# Fitting an antibody to a VapB family antitoxin

How does an antibody grip a surface where oily and charged side chains sit side by side? This site, on a type II toxin-antitoxin system VapB family antitoxin from Streptomycetaceae, runs from basic and hydrophobic helical residues into loops dotted with acids. Covering the nonpolar groups can pay, but burying a charge without a partner is costly.

Target sequence: MSRTVIDLDDEATAELMGIYNVKSKAAAVRRAMDEAVKLHRRMAFMDAIDSGEIDLTYDASSPPVPLTER

Starting antibody Fv: VH: EVQLVQSGAEVKKPGESLKISCKGSGYTFTDYLIGWVRQMPGKGLEWMGIILPVKNAKRYSPSFQGQVTISADKSITTAYLQWSSLKASDTAMYYCARIDPADLSLPFDLWGQGTLVTVSS VL: DIVMTQTPLSSPVTLGQPASISCRSSQSLVDRHGINSLSWLQQRPGQPPRLLIYEASNRFSGVPDRFSGSGAGTDFTLKISRVEAEDVGVYYCMQSRGLPYTFGGGTKVEIK

Predicted structure:
């Protein structure tokens, strides 16, 4: 964890505090960063399914492929 | 009030069909995978398979491939497990649980209450 | 399939004393990012399982700090520092390194 100083949008930050039901700007920002990263990872997982990079169909004649490794 | 709510207990005879349900609420259902887990009476847990409802992409454990059908209806935020012909050995508790594809190292962070299926002649 | 072996099968413990549960996998659970894909679940009598520990050592939200996980690779341990009455139940390790997901056979914790 690193510390840095940033200028926050007061209106957006207050809205995030309400959305996440948290009482501090720091908690709201941490939650927002986590949610943004998770959203991107979910989209990447969906794209990997669509492109065939991740194949959920099991083929017993092939070695096991880790679900998380692409 | 994030929850998975499963359909009620079932008493069936061998050869009958059955479809049990798992309804997700309080979260974005289409963001998650749903997995099914069997627990035979007095036994441990067995992974049966998973589904990504938004893509209808699914994978079965080899032990359950061809034995059950996993499906989902994302419009009512519900996943299903079904048998075309039940056997007495299908008597068990069945759980659904969710997996966030954003963090596959944190599986099954939410579980349904279970559905008891009893198959006897 | 990755085989998960738990010991002991049963762990009777005096209230307020520690408990320790071992889990061994037949293959390394370390992924390409260095994460151990090992979870611990608790199943109280008559209840569904619930997640306690993920990534070998991370407590899930709402899990008391008397629960701790440790280990890496193929050898993992769940510890309860002071067993309370509500900790009675069966504990399972589970791997999510690869499909099919597999569970240990379970360890019953009970008050003696």
């Amino acid at each position: 964890m690193s510390r840095t100083v940033i200028d926050l949008d007061d209106e957006a930050t207050a809205e995030l505090m309400g959305i996440y039901n948290v009482k501090s700007k720091a908690a709201a920002v941490r939650r927002a960063m986590d949610e943004a990263v998770k959203l991107h990872r979910r989209m990447a997982f969906m794209d990997a399914i669509d492109s065939g990079e991740i194949d959920l169909t099991y083929d017993a004649s092939s070695p096991p492929v880790p679900l998380t490794e692409r | 009030e994030v929850q998975l709510v499963q359909s009620g207990a079932e008493v069936k005879k061998p050869g009958e069909s059955l479809k049990i349900s798992c309804k997700g609420s309080g979260y974005t259902f289409t963001d998650y995978l749903i997995g099914w887990v069997r627990q035979m009476p007095g036994k441990g847990l067995e992974w049966m398979g998973i589904i990504l409802p938004v893509k209808n992409a699914k994978r079965y454990s080899p032990s359950f491939q061809g034995q059950v059908t996993i499906s989902a209806d994302k419009s009512i935020t519900t996943a299903y497990l079904q048998w075309s012909s039940l056997k007495a050995s299908d008597t068990a508790m069945y759980y659904c649980a969710r997996i966030d594809p954003a963090d596959l190292s944190l599986p099954f962070d939410l579980w349904g209450q279970g559905t008891l299926v009893t198959v006897s002649s | 399939d990755i085989v998960m072996t738990q010991t002991p099968l049963s762990s009777p413990v005096t209230l307020g004393q520690p408990a320790s549960i071992s889990c061994r996998s037949s293959q390394s659970l370390v992924d390409r990012h260095g994460i151990n894909s090992l979870s611990w679940l608790q199943q109280r009598p008559g209840q569904p399982p619930r997640l306690l520990i993920y990534e070998a050592s991370n407590r899930f939200s709402g899990v008391p700090d008397r629960f701790s996980g440790s280990g890496a690779g193929t050898d993992f341990t769940l510890k309860i520092s002071r067993v309370e009455a509500e900790d009675v139940g069966v504990y399972y390790c589970m791997q999510s390194r690869g499909l099919p997901y597999t569970f240990g056979g379970g360890t019953k914790v009970e008050i003696k």

H: and L: mark the antibody's heavy and light chains, and target residues have no prefix. Numbering is sequential along each chain. All structures and outcomes are predictions, and none has been checked by experiment. Each step modifies the working design, the best one so far.

## Step 1: H:R59K and L:Y101W

What follows from conservative substitutions in CDR-H2 and CDR-L3?

Result: The modelled interface deteriorates. H:R59 lay against L56 and hydrogen-bonded to the D55 backbone, while L:Y101 grazed L67. The variant cannot be placed reliably. Lysine may miss arginine's bonding geometry, or tryptophan may be too bulky.

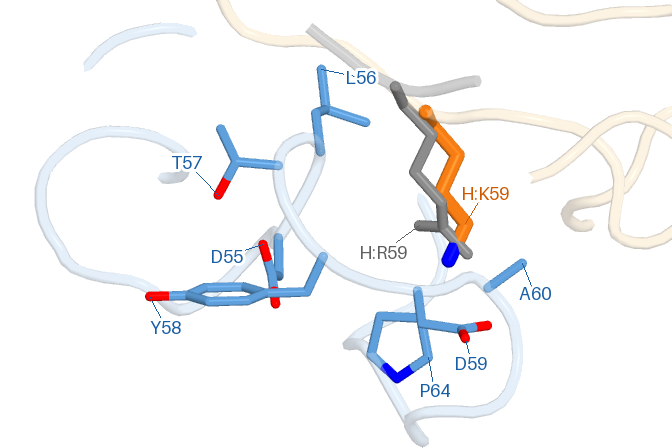
H:R59K near D55, L56 and Y58, with the old side chain gray, the new one orange and target residues blue. These views use one predicted model apiece and draw its polar contacts as dashes; some don't hold up in repeat predictions, and the text doesn't count them.

## Step 2: H:D31L and H:Y32F

How does a less polar CDR-H1 fare?

Result: The pair is expected to help and enters the working design. H:L31 gives up aspartate's salt bridge to R42 but still rests against it. H:F32 meets R42 more fully than tyrosine did, and H:P101 joins in, although H:K55 leaves M46. Nonpolar cover may suit this arginine because H:D100 still pairs with its charge.

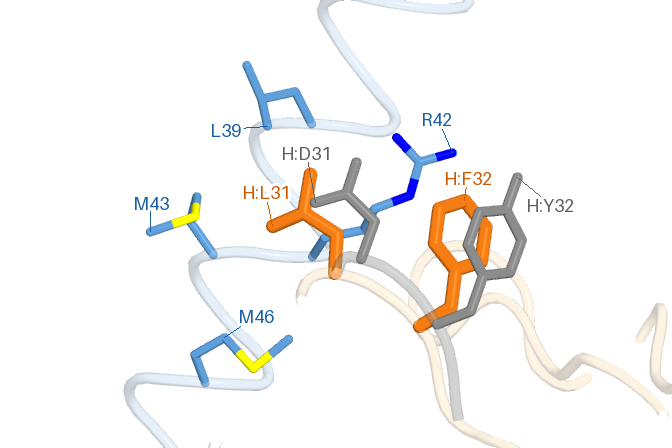
H:D31L and H:Y32F beside L39, R42, M43 and M46.

## Step 3: L:R32L and L:Y101F

What if the light chain sheds a charge and a hydroxyl?

Result: This is expected to hurt. L:R32 only brushed T68 and E69, and L:Y101 brushed L67. Now L:L32 sits against E69 and L:F101 against L67. Closer contact does not explain the decline, though removing a positive charge near acidic E69 might.

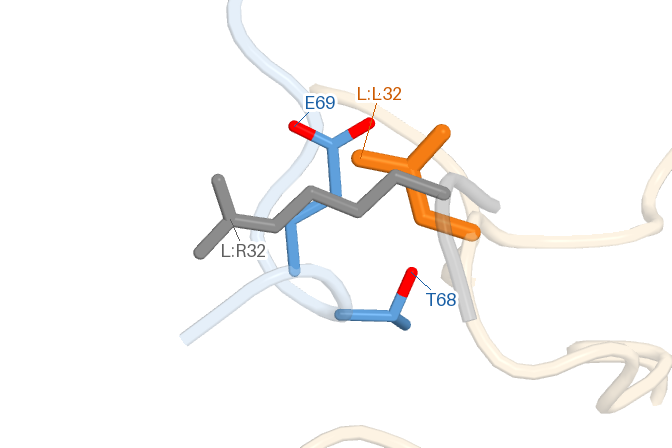
L:R32L beside T68 and E69.

## Step 4: H:L52I and L:L99V

Does it matter if these leucines become beta-branched?

Result: The modelled interface is essentially unchanged, and the working design stands. H:I52 keeps F45, M46 and I49 and adds L56, while L:V99 retains L67. Both positions seem to tolerate modest hydrophobic reshaping.

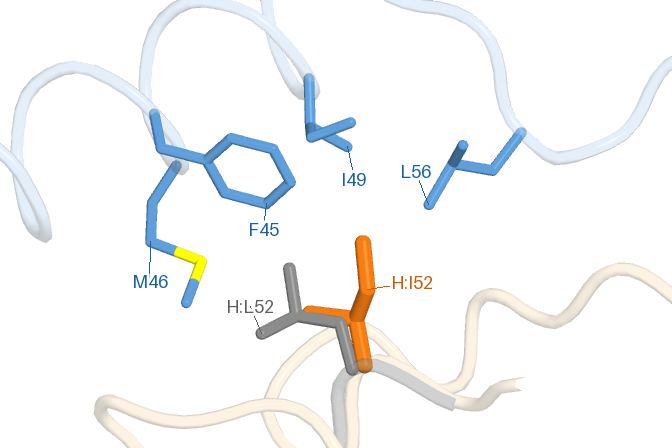
H:L52I among F45, M46, I49 and L56.

## Step 5: H:A102E and H:L104Y

What do an acid and an aromatic ring do in CDR-H3?

Result: The modelled interface deteriorates sharply. H:A102 nestled against K38 and R41, and H:L104 against L67 and T68. No dependable arrangement emerges for the variant. Glutamate complements those basic residues in charge but may not fit, and tyrosine's share is unresolved here.

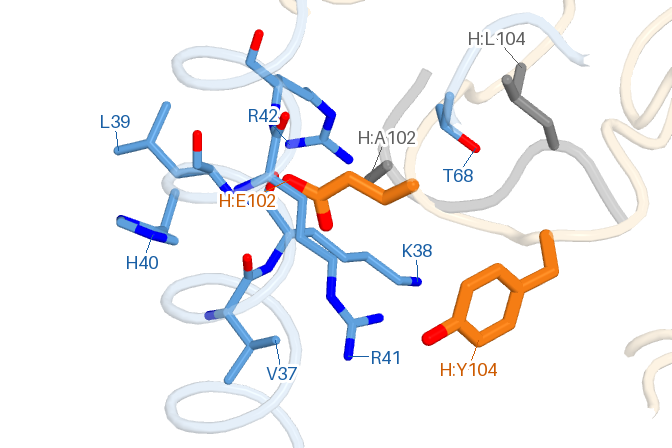
H:A102E and H:L104Y laid onto the earlier design's pose, near K38, R41 and T68.

## Step 6: H:K55H and H:K58D

How does CDR-H2 respond to losing positive charge?

Result: The substitutions are expected to hurt. H:H55 still touches I49, but a hydrogen bond replaces the salt bridge to D50. H:D58 loses lysine's faint contact with L56 and T57. The antibody shifts, parting H:L52 from F45, H:V54 from M46 and H:L104 from L67. The salt bridge may have helped position the loop.

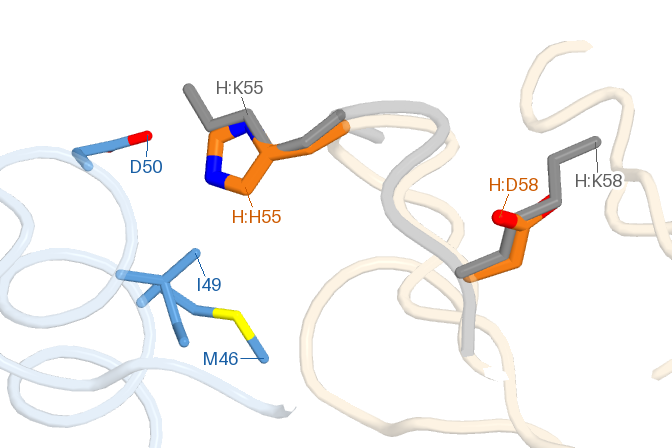
H:K55H and H:K58D with M46, I49 and D50, the old binder laid onto the new pose.

## Step 7: H:L31D, H:K58I, H:D100Y and L:R32H

What happens when CDR-H1 regains an acid, CDR-H3 loses one, and two basic residues change?

Result: The combination is expected to hurt badly. H:L31 covered R42 and H:D100 formed a salt bridge with it, whereas H:K58 and L:R32 were peripheral. The variant's placement is uncertain. Disturbing both cover and charge pairing at R42 is a plausible cause.

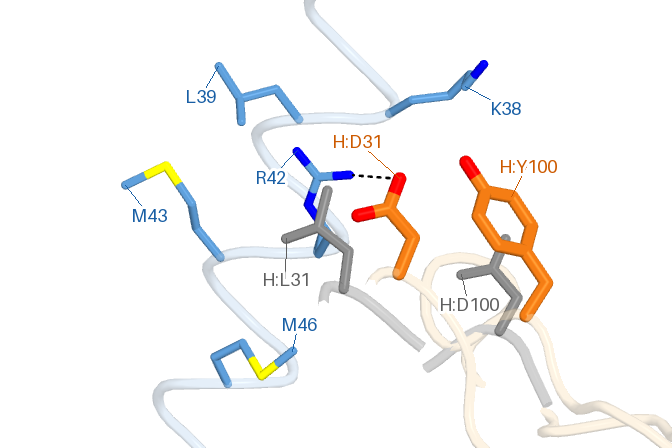
H:L31D and H:D100Y near K38, R42 and M46.

## Step 8: H:L31D and H:A102M

What if that CDR-H1 aspartate comes with a methionine in CDR-H3?

Result: The modelled interface deteriorates greatly. H:L31 lay on R42 and H:A102 on K38 and R41, but their replacements have no trustworthy position. Since the starting design accommodated H:D31, suspicion falls more on methionine's bulk.

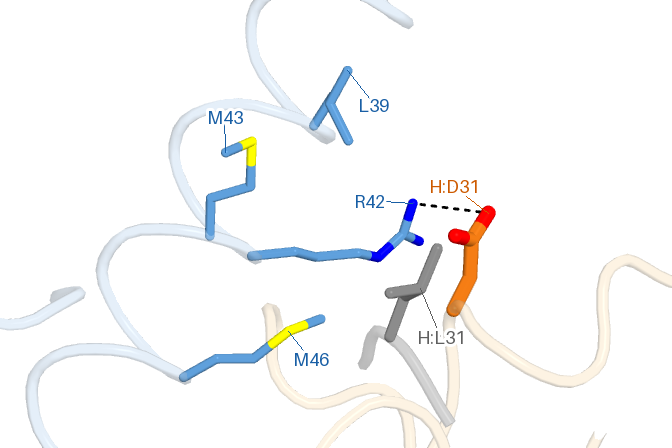
H:L31D beside L39, R42, M43 and M46.

## Step 9: H:F32L and H:L104Y

What comes of removing a ring from CDR-H1 and adding one to CDR-H3?

Result: The modelled interface holds about level, so neither substitution is kept. H:L32 maintains contact with R42, while H:Y104 trades L67 and T68 for R41 as the antibody moves. H:L31 gains M43 and M46, H:K55 swaps I49 for M46, and H:L52 loses M46. Tyrosine's acceptability here points toward H:A102E as the trouble in step 5.

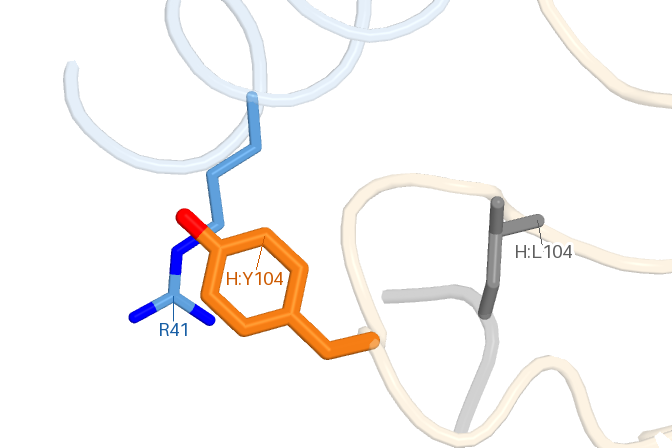
H:L104Y beside R41, the old binder laid onto the new pose.

## Step 10: H:A57N and H:A102Q

How do amides perform in place of these alanines?

Result: They are expected to hurt severely. H:A57 in CDR-H2 touched L56, and H:A102 touched K38 and R41. The variant finds no convincing fit. Either amide could crowd a space suited to a methyl group.

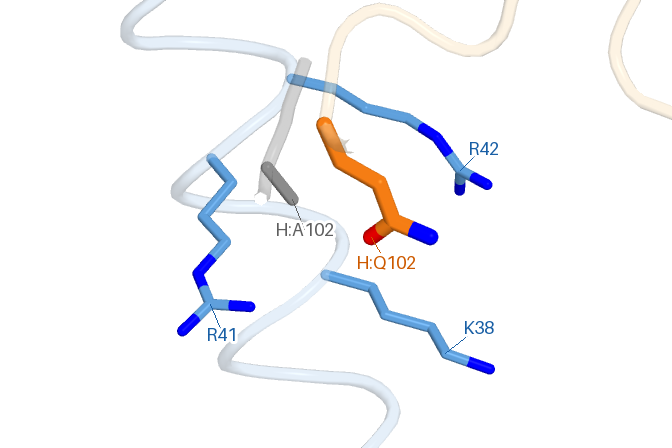
H:A102Q near K38, R41 and R42.

## Step 11: H:A102V, L:D31T, L:L99F and L:Y101K

What does a CDR-H3 valine do alongside remodelled light-chain loops?

Result: The modelled interface deteriorates steeply, leaving the new contacts unknown. Previously H:A102 met K38 and R41, L:L99 met L67, L:Y101 skimmed L67, and L:D31 had no consistent partner. Even valine may be too large at H:102, though the other substitutions cloud that inference.

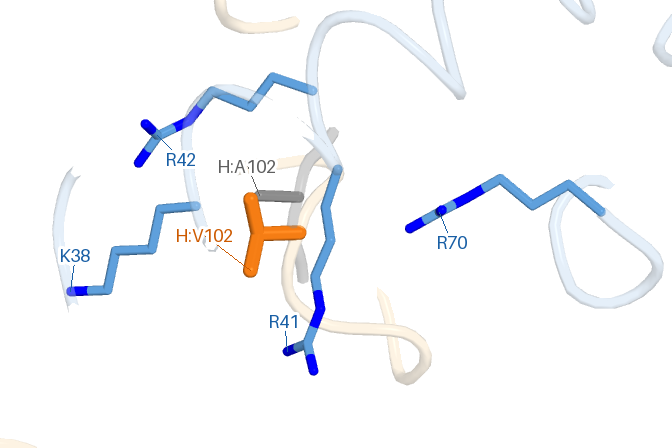
H:A102V near K38, R41, R42 and R70.

## Step 12: H:T30S, H:L52D, H:R59Y and H:L104I

How do substitutions across all the heavy-chain CDRs add up?

Result: Together they are expected to hurt greatly. H:T30 grazed M46, H:R59 touched L56, H:L104 touched L67 and T68, and H:L52 covered F45, M46 and I49. The variant has no reliable placement. Putting aspartate's charge against that last, oily patch is the likeliest liability.

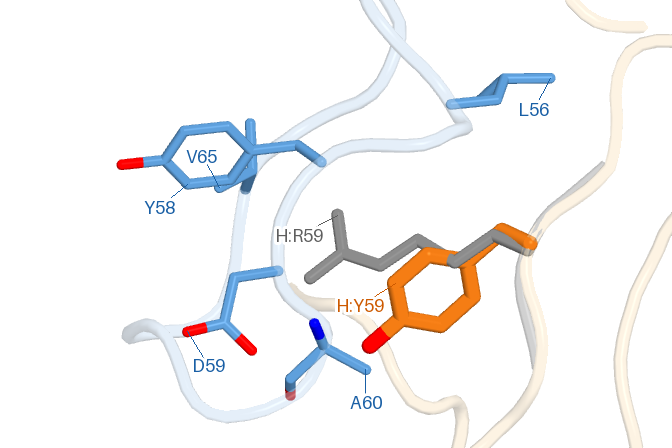
H:R59Y laid onto the earlier design's pose, near L56, Y58 and D59.

## Step 13: H:L31K and L:L99D

What if leucines in CDR-H1 and CDR-L3 become charged?

Result: The modelled interface deteriorates markedly. H:L31 rested on R42 and L:L99 on L67, and the new arrangement is unresolved. Lysine may repel R42, while aspartate would be a poor partner for nonpolar L67.

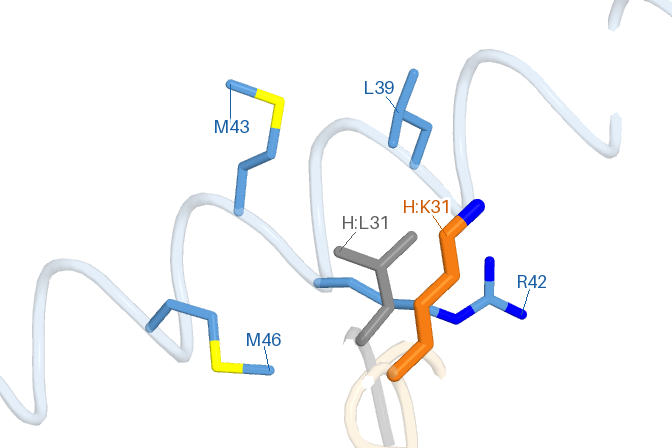
H:L31K beside L39, R42, M43 and M46.

## Step 14: H:V54A and H:R59Y

How does CDR-H2 fare with one side chain trimmed and another made aromatic?

Result: The modelled interface improves, and both substitutions join the working design. H:A54 still reaches M46, while H:Y59 keeps L56 and adds Y58. H:K55 settles against M46 and D50, and L:Y101 against L67. Broader packing may explain the gain, though neither substitution is isolated. This also suggests that tyrosine alone did not cause the decline in step 12.

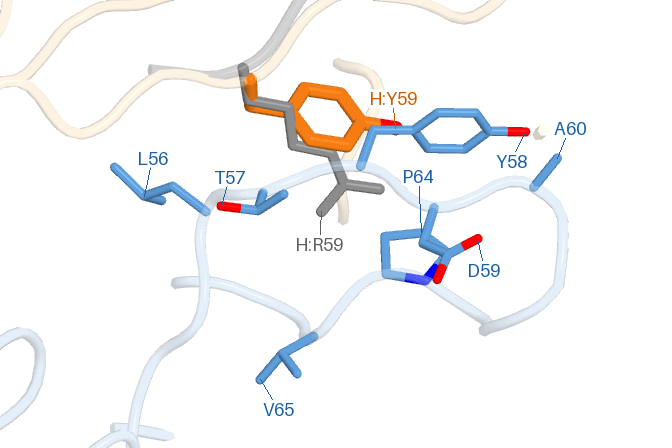
H:R59Y beside L56, T57 and Y58.

## Step 15: H:F32Y and H:K55M

What follows from restoring a hydroxyl and exchanging lysine for a neutral chain?

Result: The pair is expected to hurt. H:Y32 stays against R42 and adds a hydrogen bond to it. H:M55 keeps touching M46, I49 and D50 but cannot form the salt bridge. H:L52 trades F45 for I49, H:L31 loses L39, and H:A54 loses M46. As in step 6, the missing charge pair with D50 may matter.

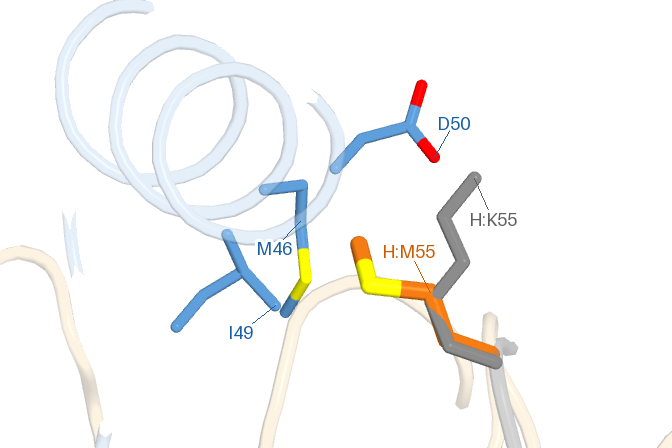
H:K55M with M46, I49 and D50, the old binder laid onto the new pose.

## Step 16: H:Y59I, H:D100G, L:D31N and L:Y101K

What is the effect of replacing a tyrosine and an aspartate on each chain?

Result: The modelled interface deteriorates drastically, and the antibody cannot be positioned with confidence. H:Y59 had contacted L56 and Y58, L:Y101 had contacted L67, and L:D31 had brushed T68 and E69. Glycine cannot supply H:D100's salt bridge to R42, a suspect shared with step 7.

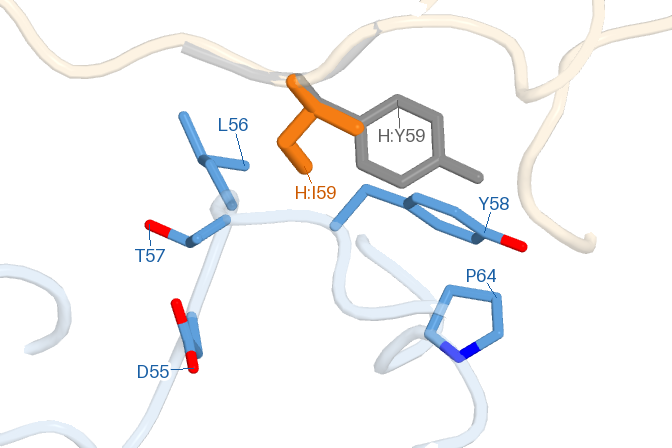
H:Y59I laid onto the earlier design's pose, near D55, L56 and Y58.

## Step 17: H:L52V, H:Y59R, L:L99F and L:P100Q

What if CDR-H2 takes valine and arginine while CDR-L3 gains phenylalanine and loses proline?

Result: The set is expected to help and becomes the working design. The antibody shifts, and L:F99 meets F45, I54 and L56 where leucine met L67. H:V52 retains F45 and M46. H:R59 lies against L56 and replaces tyrosine's packing with Y58 by hydrogen bonds to the L56 and Y58 backbone. L:Q100, like the proline, has no lasting target contact.

Meanwhile H:A54 loses M46, H:A57 loses L56 and H:L104 loses L67. The new hydrophobic cluster and backbone bonds plausibly outweigh those losses, but no single substitution can be credited.

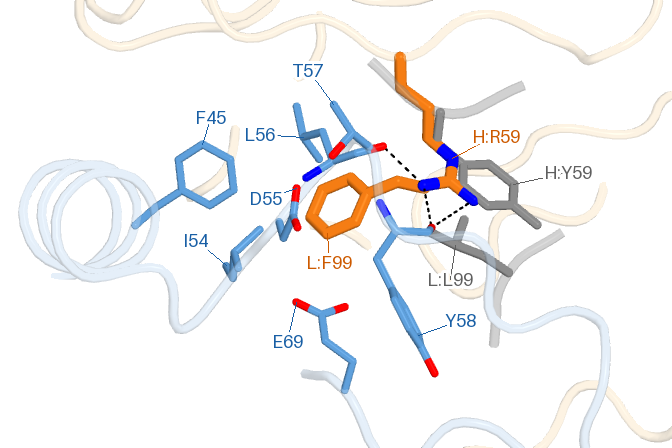
H:Y59R and L:L99F with F45, I54, L56 and Y58.

## What this target wants

The overall best design comes from step 17 and carries H:D31L, H:Y32F, H:L52V, H:V54A, L:L99F and L:P100Q. Its modelled interface improves greatly on the start and is predicted with moderate confidence.

Final design: VH: EVQLVQSGAEVKKPGESLKISCKGSGYTFTLFLIGWVRQMPGKGLEWMGIIVPAKNAKRYSPSFQGQVTISADKSITTAYLQWSSLKASDTAMYYCARIDPADLSLPFDLWGQGTLVTVSS VL: DIVMTQTPLSSPVTLGQPASISCRSSQSLVDRHGINSLSWLQQRPGQPPRLLIYEASNRFSGVPDRFSGSGAGTDFTLKISRVEAEDVGVYYCMQSRGFQYTFGGGTKVEIK

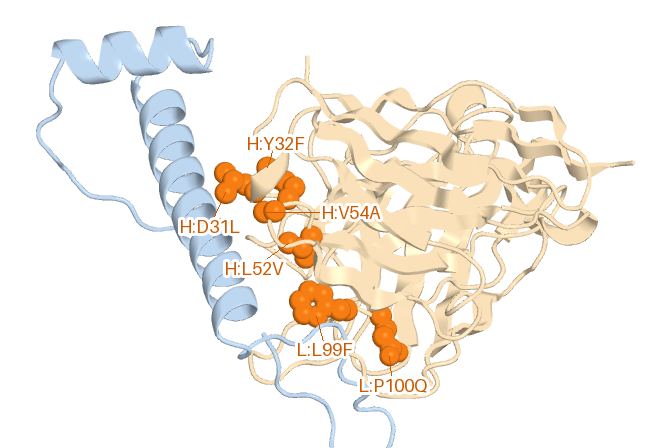
The final complex, with the target pale blue, the binder pale orange and side chains that differ from the start as orange spheres.

Around R42, the predictions favor nonpolar cover from H:L31, H:F32 and H:P101, plus an acid at H:100. They favor lysine at H:55 to pair with D50, and a small alanine at H:102 beside K38 and R41. The patch formed by F45, M46, I54 and L56 suits hydrophobic partners, here H:L33, H:I50, H:V52 and L:F99. At H:59, either tyrosine packing or arginine backbone bonding can serve, depending on the surrounding substitutions.

The predictions argue against enlarging H:A102, removing the charge of H:K55 or H:D100, and placing charges at H:31, H:52 or L:99. Because substitutions always came in groups, each of these preferences remains an inference.